# Interface swaps in a nanobody designed against a response regulator

The target was a response regulator with the sequence: MLKAVILDANAVARNLLTSVLNNGGHEVVGDANLAPASLARVIRLKPQIVCIDIGETNEEGLAIIDQLRRELPKALLFLVSAKIDATILQAAQQRGVHGFIVKPFNSVAVLTSIRNTILRIAKQQRAAAQPPADTQDSAALDNSSAPDAV

The starting nanobody, numbered sequentially along its chain, was: DVQLVESGGGLVQAGGSLRLSCAASGFTDDILLMYWGRQAPGKGREWVSGILWDGGQTYYASSVKGRFTISRDNAKNTLYLQMNNLKPEDTALYYCATLDYGRRNPNSLYEYWGQGTQVTVSS

This is the structural model for those sequences.
């Protein structure tokens, strides 16, 4: 059971996701829009999970992600979006987003994504605490001629 | 090494159906996304459909929604694309791709592509 907050300009979406998380054994301790005072309020709740829909994946929305990463460095951050592509996912991951949730919500898929993200992050934290002995990742990405395709 | 091998392409008449497969090997448990893209002759790559591996959530381009269905078989690490009601504009090289998390750098994503399978829809 983890404390969660939901940040979304759409109140219906906040209510739907609140139901999913509460029924899945997490505690939604707050929900809000993305106004600065609203962000400050939910940050003070010290949530362990933050689900945020920034709307458009633009510099303003990504700056809110940066703020959440600075002010809640121990929280797991999930980007909520109606649109997923590799460019959006890469941009969000580079800002420290830990997981992704797609609208419209499917309760099993949302809860499975949260569980698997928690497990992956825990595995990464254990690996970071050990001497480096794992296999190097393949390095095929940085010379791709098609960074715009996705 | 991650390797992706597409199959199931071919020639089909308009209104017909095809099922594409993408067999993945060398994967870890760190897949973020698997997806299908396509590239018609003389055009850029186009997003077709994707599935977020953690929760199985799916996304479709508007041009294929309602006609195409993405699915997976986690036991076989295989991605599928069921294509129904095919149209001549669906003619393209269809490729499967992944975004994977880095094991030592969690802020990096690595992208891998297959060679593609040709789909040709005749009128």

All structures and outcomes described here were predicted, and none was measured experimentally.

## 1. Tyrosine 101 to phenylalanine

This swap removed a hydroxyl from CDR3 of the starting design, which had no reliable pose from which to read contacts. The predicted binding call was weakened relative to that design. The variant also lacked a dependable pose, and the start remained the incumbent, the best design so far.

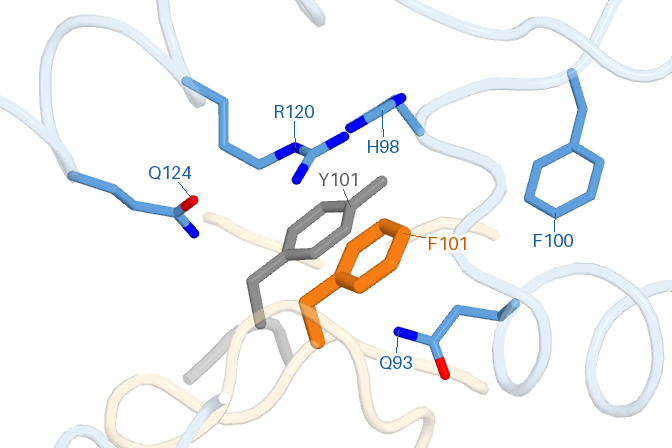
Tyrosine 101 (gray) to phenylalanine (orange), with target Gln93, His98, Phe100, Arg120 and Gln124 in blue. Only one of the repeated predictions is pictured each time, with dashes for its possible hydrogen bonds; some don't hold up in repeat predictions, and the text doesn't count them.

## 2. Leucine 32 to phenylalanine, tyrosine 59 to methionine

CDR1 gained an aromatic ring while CDR2 gave one up. For this variant, binding was expected to be weaker than the incumbent's. No trustworthy contacts emerged to explain why.

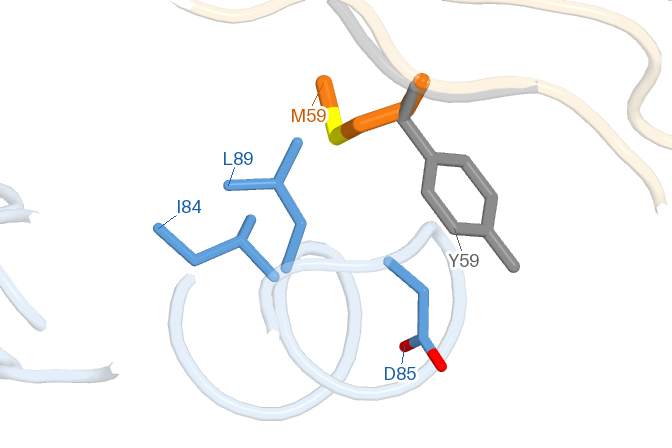
Tyrosine 59 to methionine near target Ile84, Asp85 and Leu89, with the old binder laid onto the new pose.

## 3. Arginine 104 to lysine, glutamate 111 to aspartate

Both CDR3 swaps preserved charge while reducing size. When they were introduced, the modelled complex was weaker, and its geometry stayed uncertain.

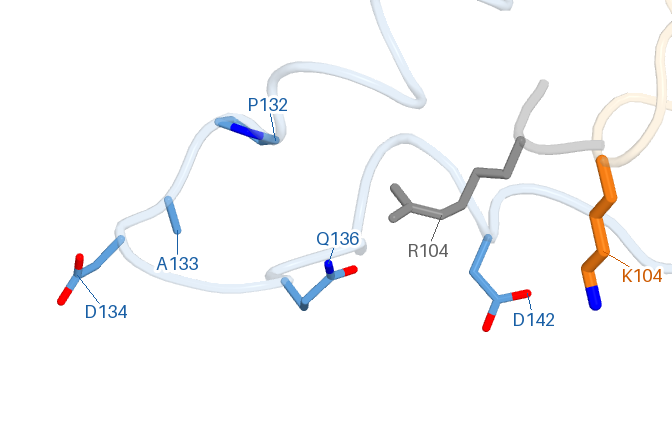
Arginine 104 to lysine, with target Asp134, Gln136 and Asp142.

## 4. Arginine 103 to valine, tyrosine 110 to arginine

These swaps moved a positive charge along CDR3 and removed a ring. Predicted affinity diminished versus the incumbent, again without a pose firm enough to interpret.

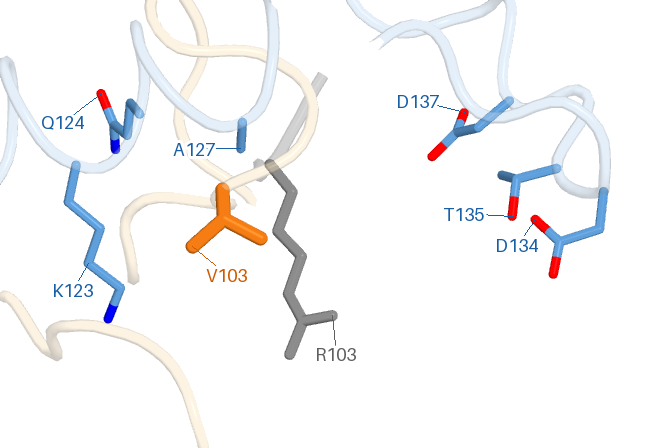
Arginine 103 to valine, with target Lys123, Gln124 and Asp134.

## 5. Tyrosine 59 to tryptophan

This swap enlarged an aromatic side chain in CDR2. With it, computed binding weakened, and the nanobody's placement remained unresolved.

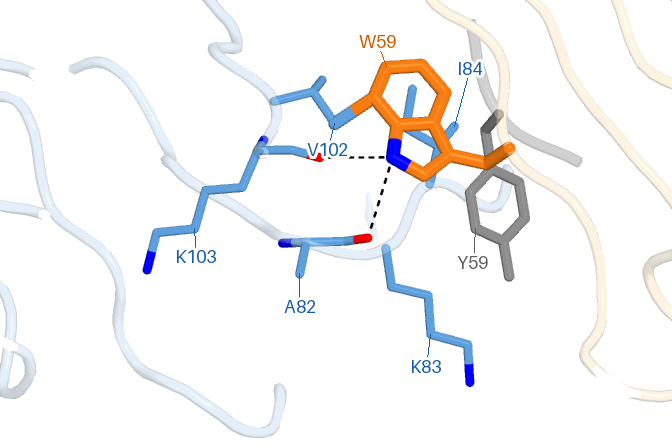
Tyrosine 59 to tryptophan, with target Ala82, Lys83 and Ile84.

## 6. Aspartate 100 to threonine

A neutral, branched side chain replaced a negative charge in CDR3. The predicted binding call was improved, and this variant became the incumbent.

A credible pose now appeared, although binder Thr100 made no consistent contact with the target. Its effect was presumably indirect, perhaps through the shape or charge of the loop.

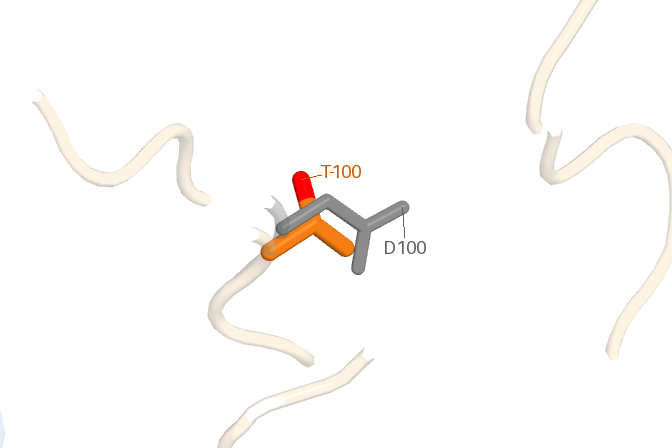
Aspartate 100 to threonine, with no target residue near enough to draw.

## 7. Glycine 50 to tyrosine, leucine 52 to tyrosine

In CDR2, Gly50 had no regular partner on the target, while Leu52 rested against target Ile84 and Val102. Binding of this variant was expected to be far weaker than the incumbent's.

The pose became uncertain. Two added rings may have overcrowded a hydrophobic contact, although neither swap was tested alone.

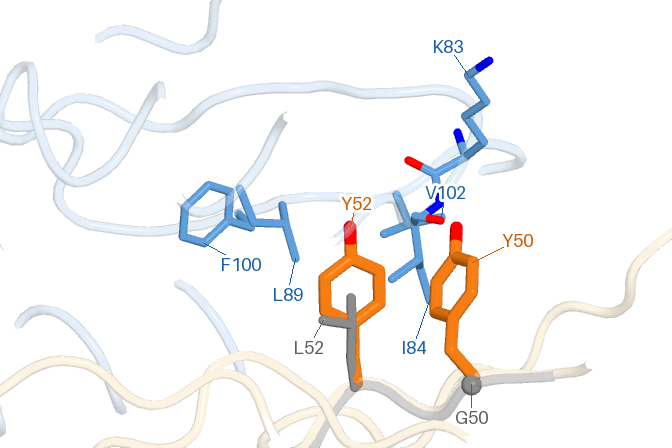
Glycine 50 and leucine 52 to tyrosines, laid onto the earlier pose beside target Ile84, Phe100 and Val102.

## 8. Tyrosine 59 to tryptophan, alongside Thr100

This CDR2 swap recurred in the new incumbent, where Tyr59 lay against target Lys83 and Ile84. When tryptophan was introduced, the modelled complex was weaker.

No reliable pose remained. Setbacks in both backgrounds suggested that the larger indole suited this position poorly.

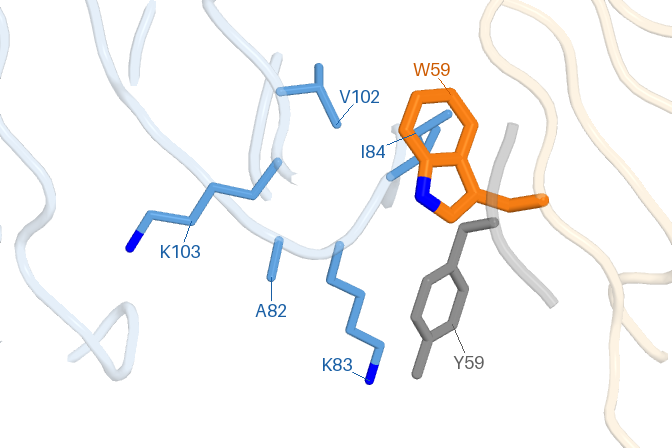
Tyrosine 59 to tryptophan, with target Lys83, Ile84 and Val102.

## 9. Glutamine 57 to tryptophan, proline 106 to threonine

Gln57 in CDR2 touched target Val102 and Ala109 and hydrogen-bonded to the backbone of target Pro104. The backbone of Pro106 in CDR3 bonded to target Gln93. Predicted affinity was roughly retained, and the swaps were not carried forward.

Binder Trp57 gave up the hydrogen bond but covered target Ile101, Val102, Ala109 and Val110. Binder Thr106 kept its backbone bond and reached target Gln124. Elsewhere, binder Asp30 formed a salt bridge with target Lys123, and binder Arg104 met target Ala127. The added contacts brought no evident net benefit.

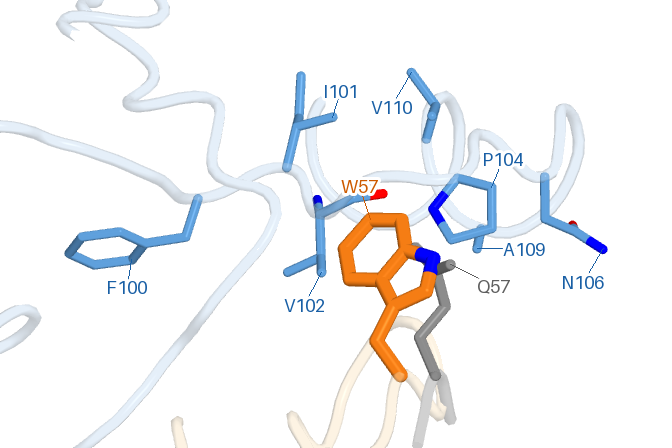
Glutamine 57 to tryptophan, with target Ile101, Val102, Ala109 and Val110.

## 10. Tyrosine 35 to arginine, glycine 50 to glutamate

Tyr35 in CDR1 leaned on target Ala86, whereas Gly50 in CDR2 made no lasting contact. With both swaps, computed binding weakened sharply.

The pose was no longer dependable. Burying charges near a partly nonpolar surface may have been costly. Both variants that enlarged binder Gly50 fared badly, but each carried a second swap.

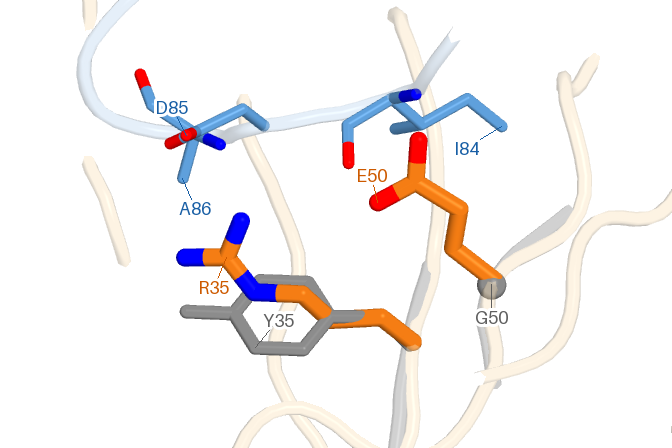
Tyrosine 35 to arginine and glycine 50 to glutamate, laid onto the earlier pose beside target Ile84, Asp85 and Ala86.

## 11. Leucine 32 to phenylalanine

Leu32 in CDR1 nestled against target Leu89 and Phe100. The predicted binding call for this swap was greatly weakened relative to the incumbent.

The nanobody could no longer be placed reliably. Since both side chains are hydrophobic, the likely difficulty was the ring's size and rigidity.

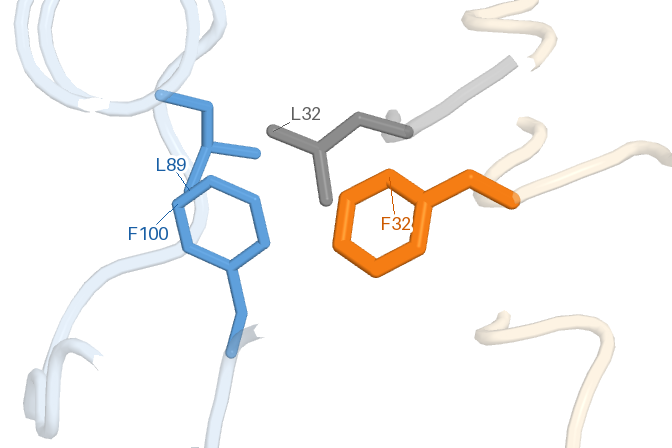
Leucine 32 to phenylalanine, with target Leu89 and Phe100.

## 12. Glutamine 57 to proline

Binder Gln57 still contacted target Val102, Ala109 and the Pro104 backbone. For the proline variant, binding was expected to be weaker than the incumbent's.

The pose became doubtful. Tryptophan had been tolerated without the hydrogen bond in variant 9, so proline's short reach or its constraint on the CDR2 backbone seemed a likelier cause than losing that bond.

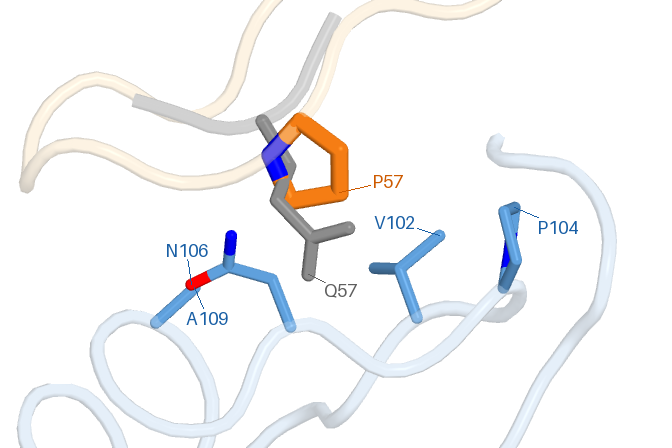
Glutamine 57 to proline, with target Val102, Pro104 and Ala109.

## 13. Glycine 102 to serine, tyrosine 110 to proline

In CDR3, Gly102 only grazed target Gln124, and Tyr110 had no persistent target contact. When both swaps were introduced, the modelled complex was much tighter, and the variant became the incumbent.

Binder Ser102 and Pro110 were no more engaged than their predecessors, but the pose shifted. Binder Asn107 and Leu109 gained target Gln94 and Phe100, respectively, while binder Leu32 and Tyr35 left target Leu89 and Ala86. Removing glycine and adding proline both restrict a backbone, so the pair may have favored a better-fitting loop shape. Neither could be credited separately.

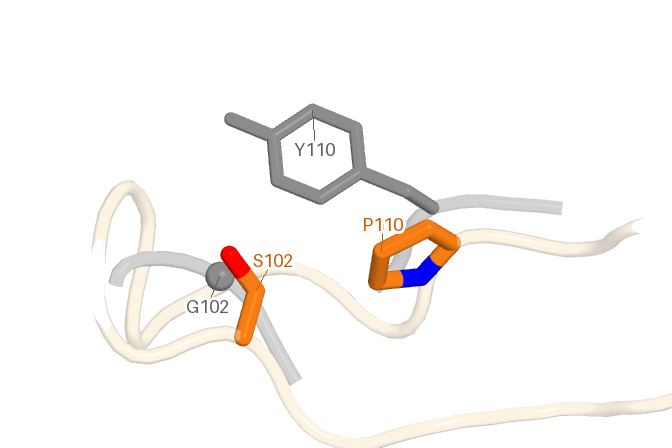
Glycine 102 to serine and tyrosine 110 to proline, with no target residue within drawing range.

## 14. Leucine 109 to isoleucine

Leu109 in CDR3 sat among target Leu89, Gln90, Gln93 and Phe100, its backbone hydrogen-bonded to Gln90. After the swap, predicted affinity was greatly diminished versus the incumbent.

Binder Ile109 held both glutamines but lost both hydrophobic partners, plausibly because it branches closer to the backbone. The pose moved, separating binder Asp54 from target Ser113 and Asn116 and breaking binder Gln57's bond to target Pro104. New contacts from binder Leu33, Trp47 and Leu52 apparently did not compensate.

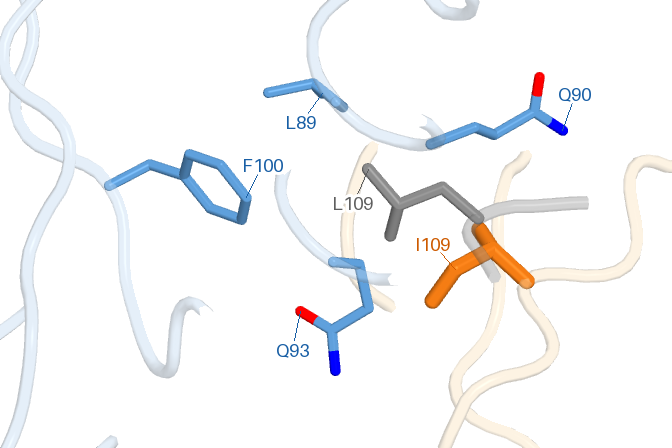
Leucine 109 to isoleucine, with target Leu89, Gln90, Gln93 and Phe100.

## 15. Leucine 33 to methionine

Leu33 in CDR1 touched target Ile84. With the longer methionine, computed binding weakened.

Binder Met33 kept that contact, and both it and binder Leu32 reached target Leu89. These gains did not explain the outcome, though ordering a more flexible side chain may have carried a cost.

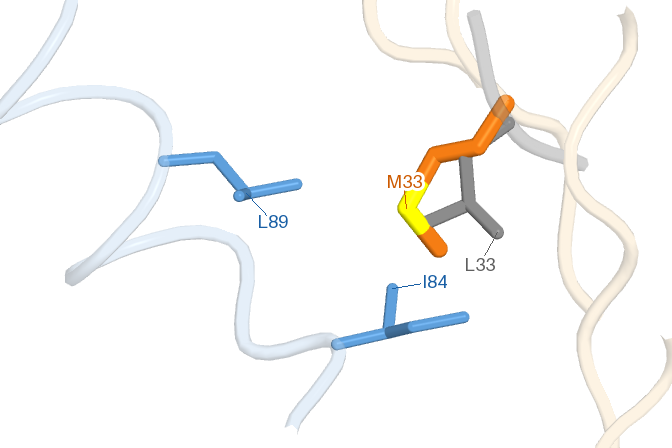
Leucine 33 to methionine, with target Ile84 and Leu89.

## 16. Threonine 58 to isoleucine

Thr58 in CDR2 had no stable contact with the target. The predicted binding call for the swap was improved, making this variant the incumbent.

Binder Ile58 only brushed target Val102. However, binder Trp47 met target Asp85, binder Leu52 reached target Phe100, and binder Asp54 hydrogen-bonded to target Ser113. Lost in exchange were hydrogen bonds from binder Asp54 and Gln57 to target Asn116 and Pro104, and binder Leu109's contact with target Phe100. The benefit probably arose from CDR2 settling differently.

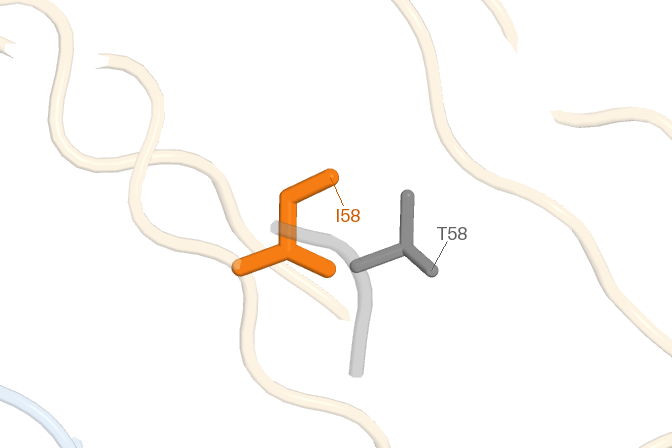
Threonine 58 to isoleucine, with no target residue close enough to show.

## 17. Tyrosine 59 to arginine, leucine 99 to tryptophan

Tyr59 in CDR2 lay along target Ala82, Lys83 and Ile84, and Leu99 in CDR3 against target Ala86, Leu89 and Gln90. Binding of this variant was expected to be far weaker than the incumbent's.

No credible pose survived. Charge repulsion near target Lys83, crowding by tryptophan, or both could have been responsible.

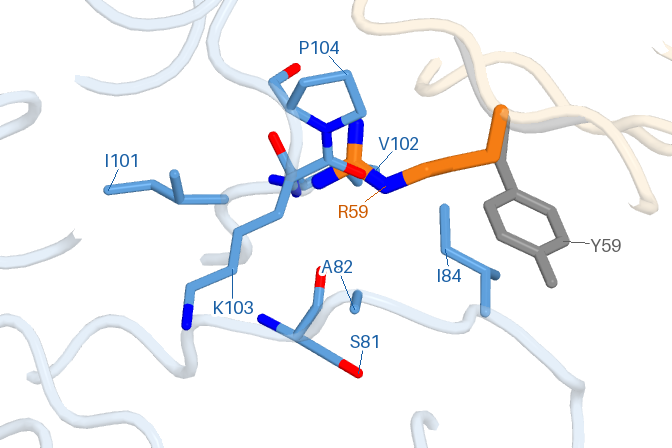
Tyrosine 59 to arginine, laid onto the earlier pose beside target Ala82, Ile84 and Lys103.

## What the predictions favored

The best design came from variant 16 and was predicted to bind far better than the start. It combined threonine 58 to isoleucine, aspartate 100 to threonine, glycine 102 to serine and tyrosine 110 to proline.

Its sequence was: DVQLVESGGGLVQAGGSLRLSCAASGFTDDILLMYWGRQAPGKGREWVSGILWDGGQIYYASSVKGRFTISRDNAKNTLYLQMNNLKPEDTALYYCATLTYSRRNPNSLPEYWGQGTQVTVSS

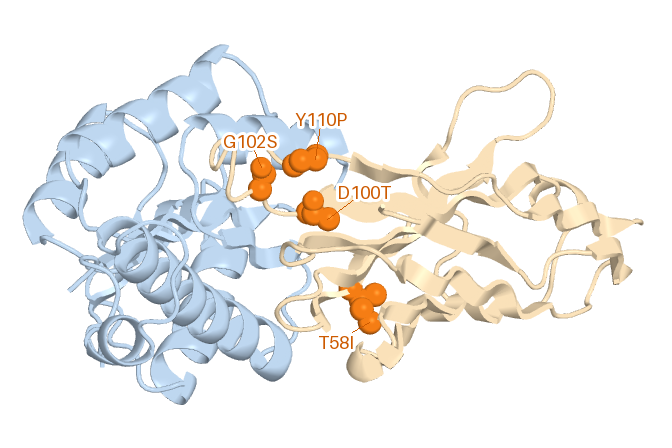
The final complex, with the target pale blue, the binder pale orange and the changed side chains as orange spheres.

The predictions favored moderately sized aliphatic side chains over the target's hydrophobic surface. Binder Leu32, Leu33 and Leu52 together covered target Ile84, Phe100 and Val102, while binder Leu99 and Leu109 met the target helix at Leu89 and Gln90. The aromatic Tyr59 and framework Trp47 of the binder lined the target loop from Ala82 to Asp85.

Polar groups completed the interface. Binder Asp54, Gly55 and Gln57 hydrogen-bonded to target Ser113, with Gln57 also bonding to the target backbone at Phe100 and Val102. Binder Tyr101 bonded to target Arg120, and the CDR3 backbone to target Gln90, Gln93 and Gln94.

The predictions disfavored reshaping the binder's contact leucines, even conservatively, as well as replacing Tyr59 or placing proline at 57. Bulk or charge at 50 was suspect, though never isolated. They favored keeping the contact residues and adjusting nearby loop positions that scarcely touched the target, where every retained swap lay.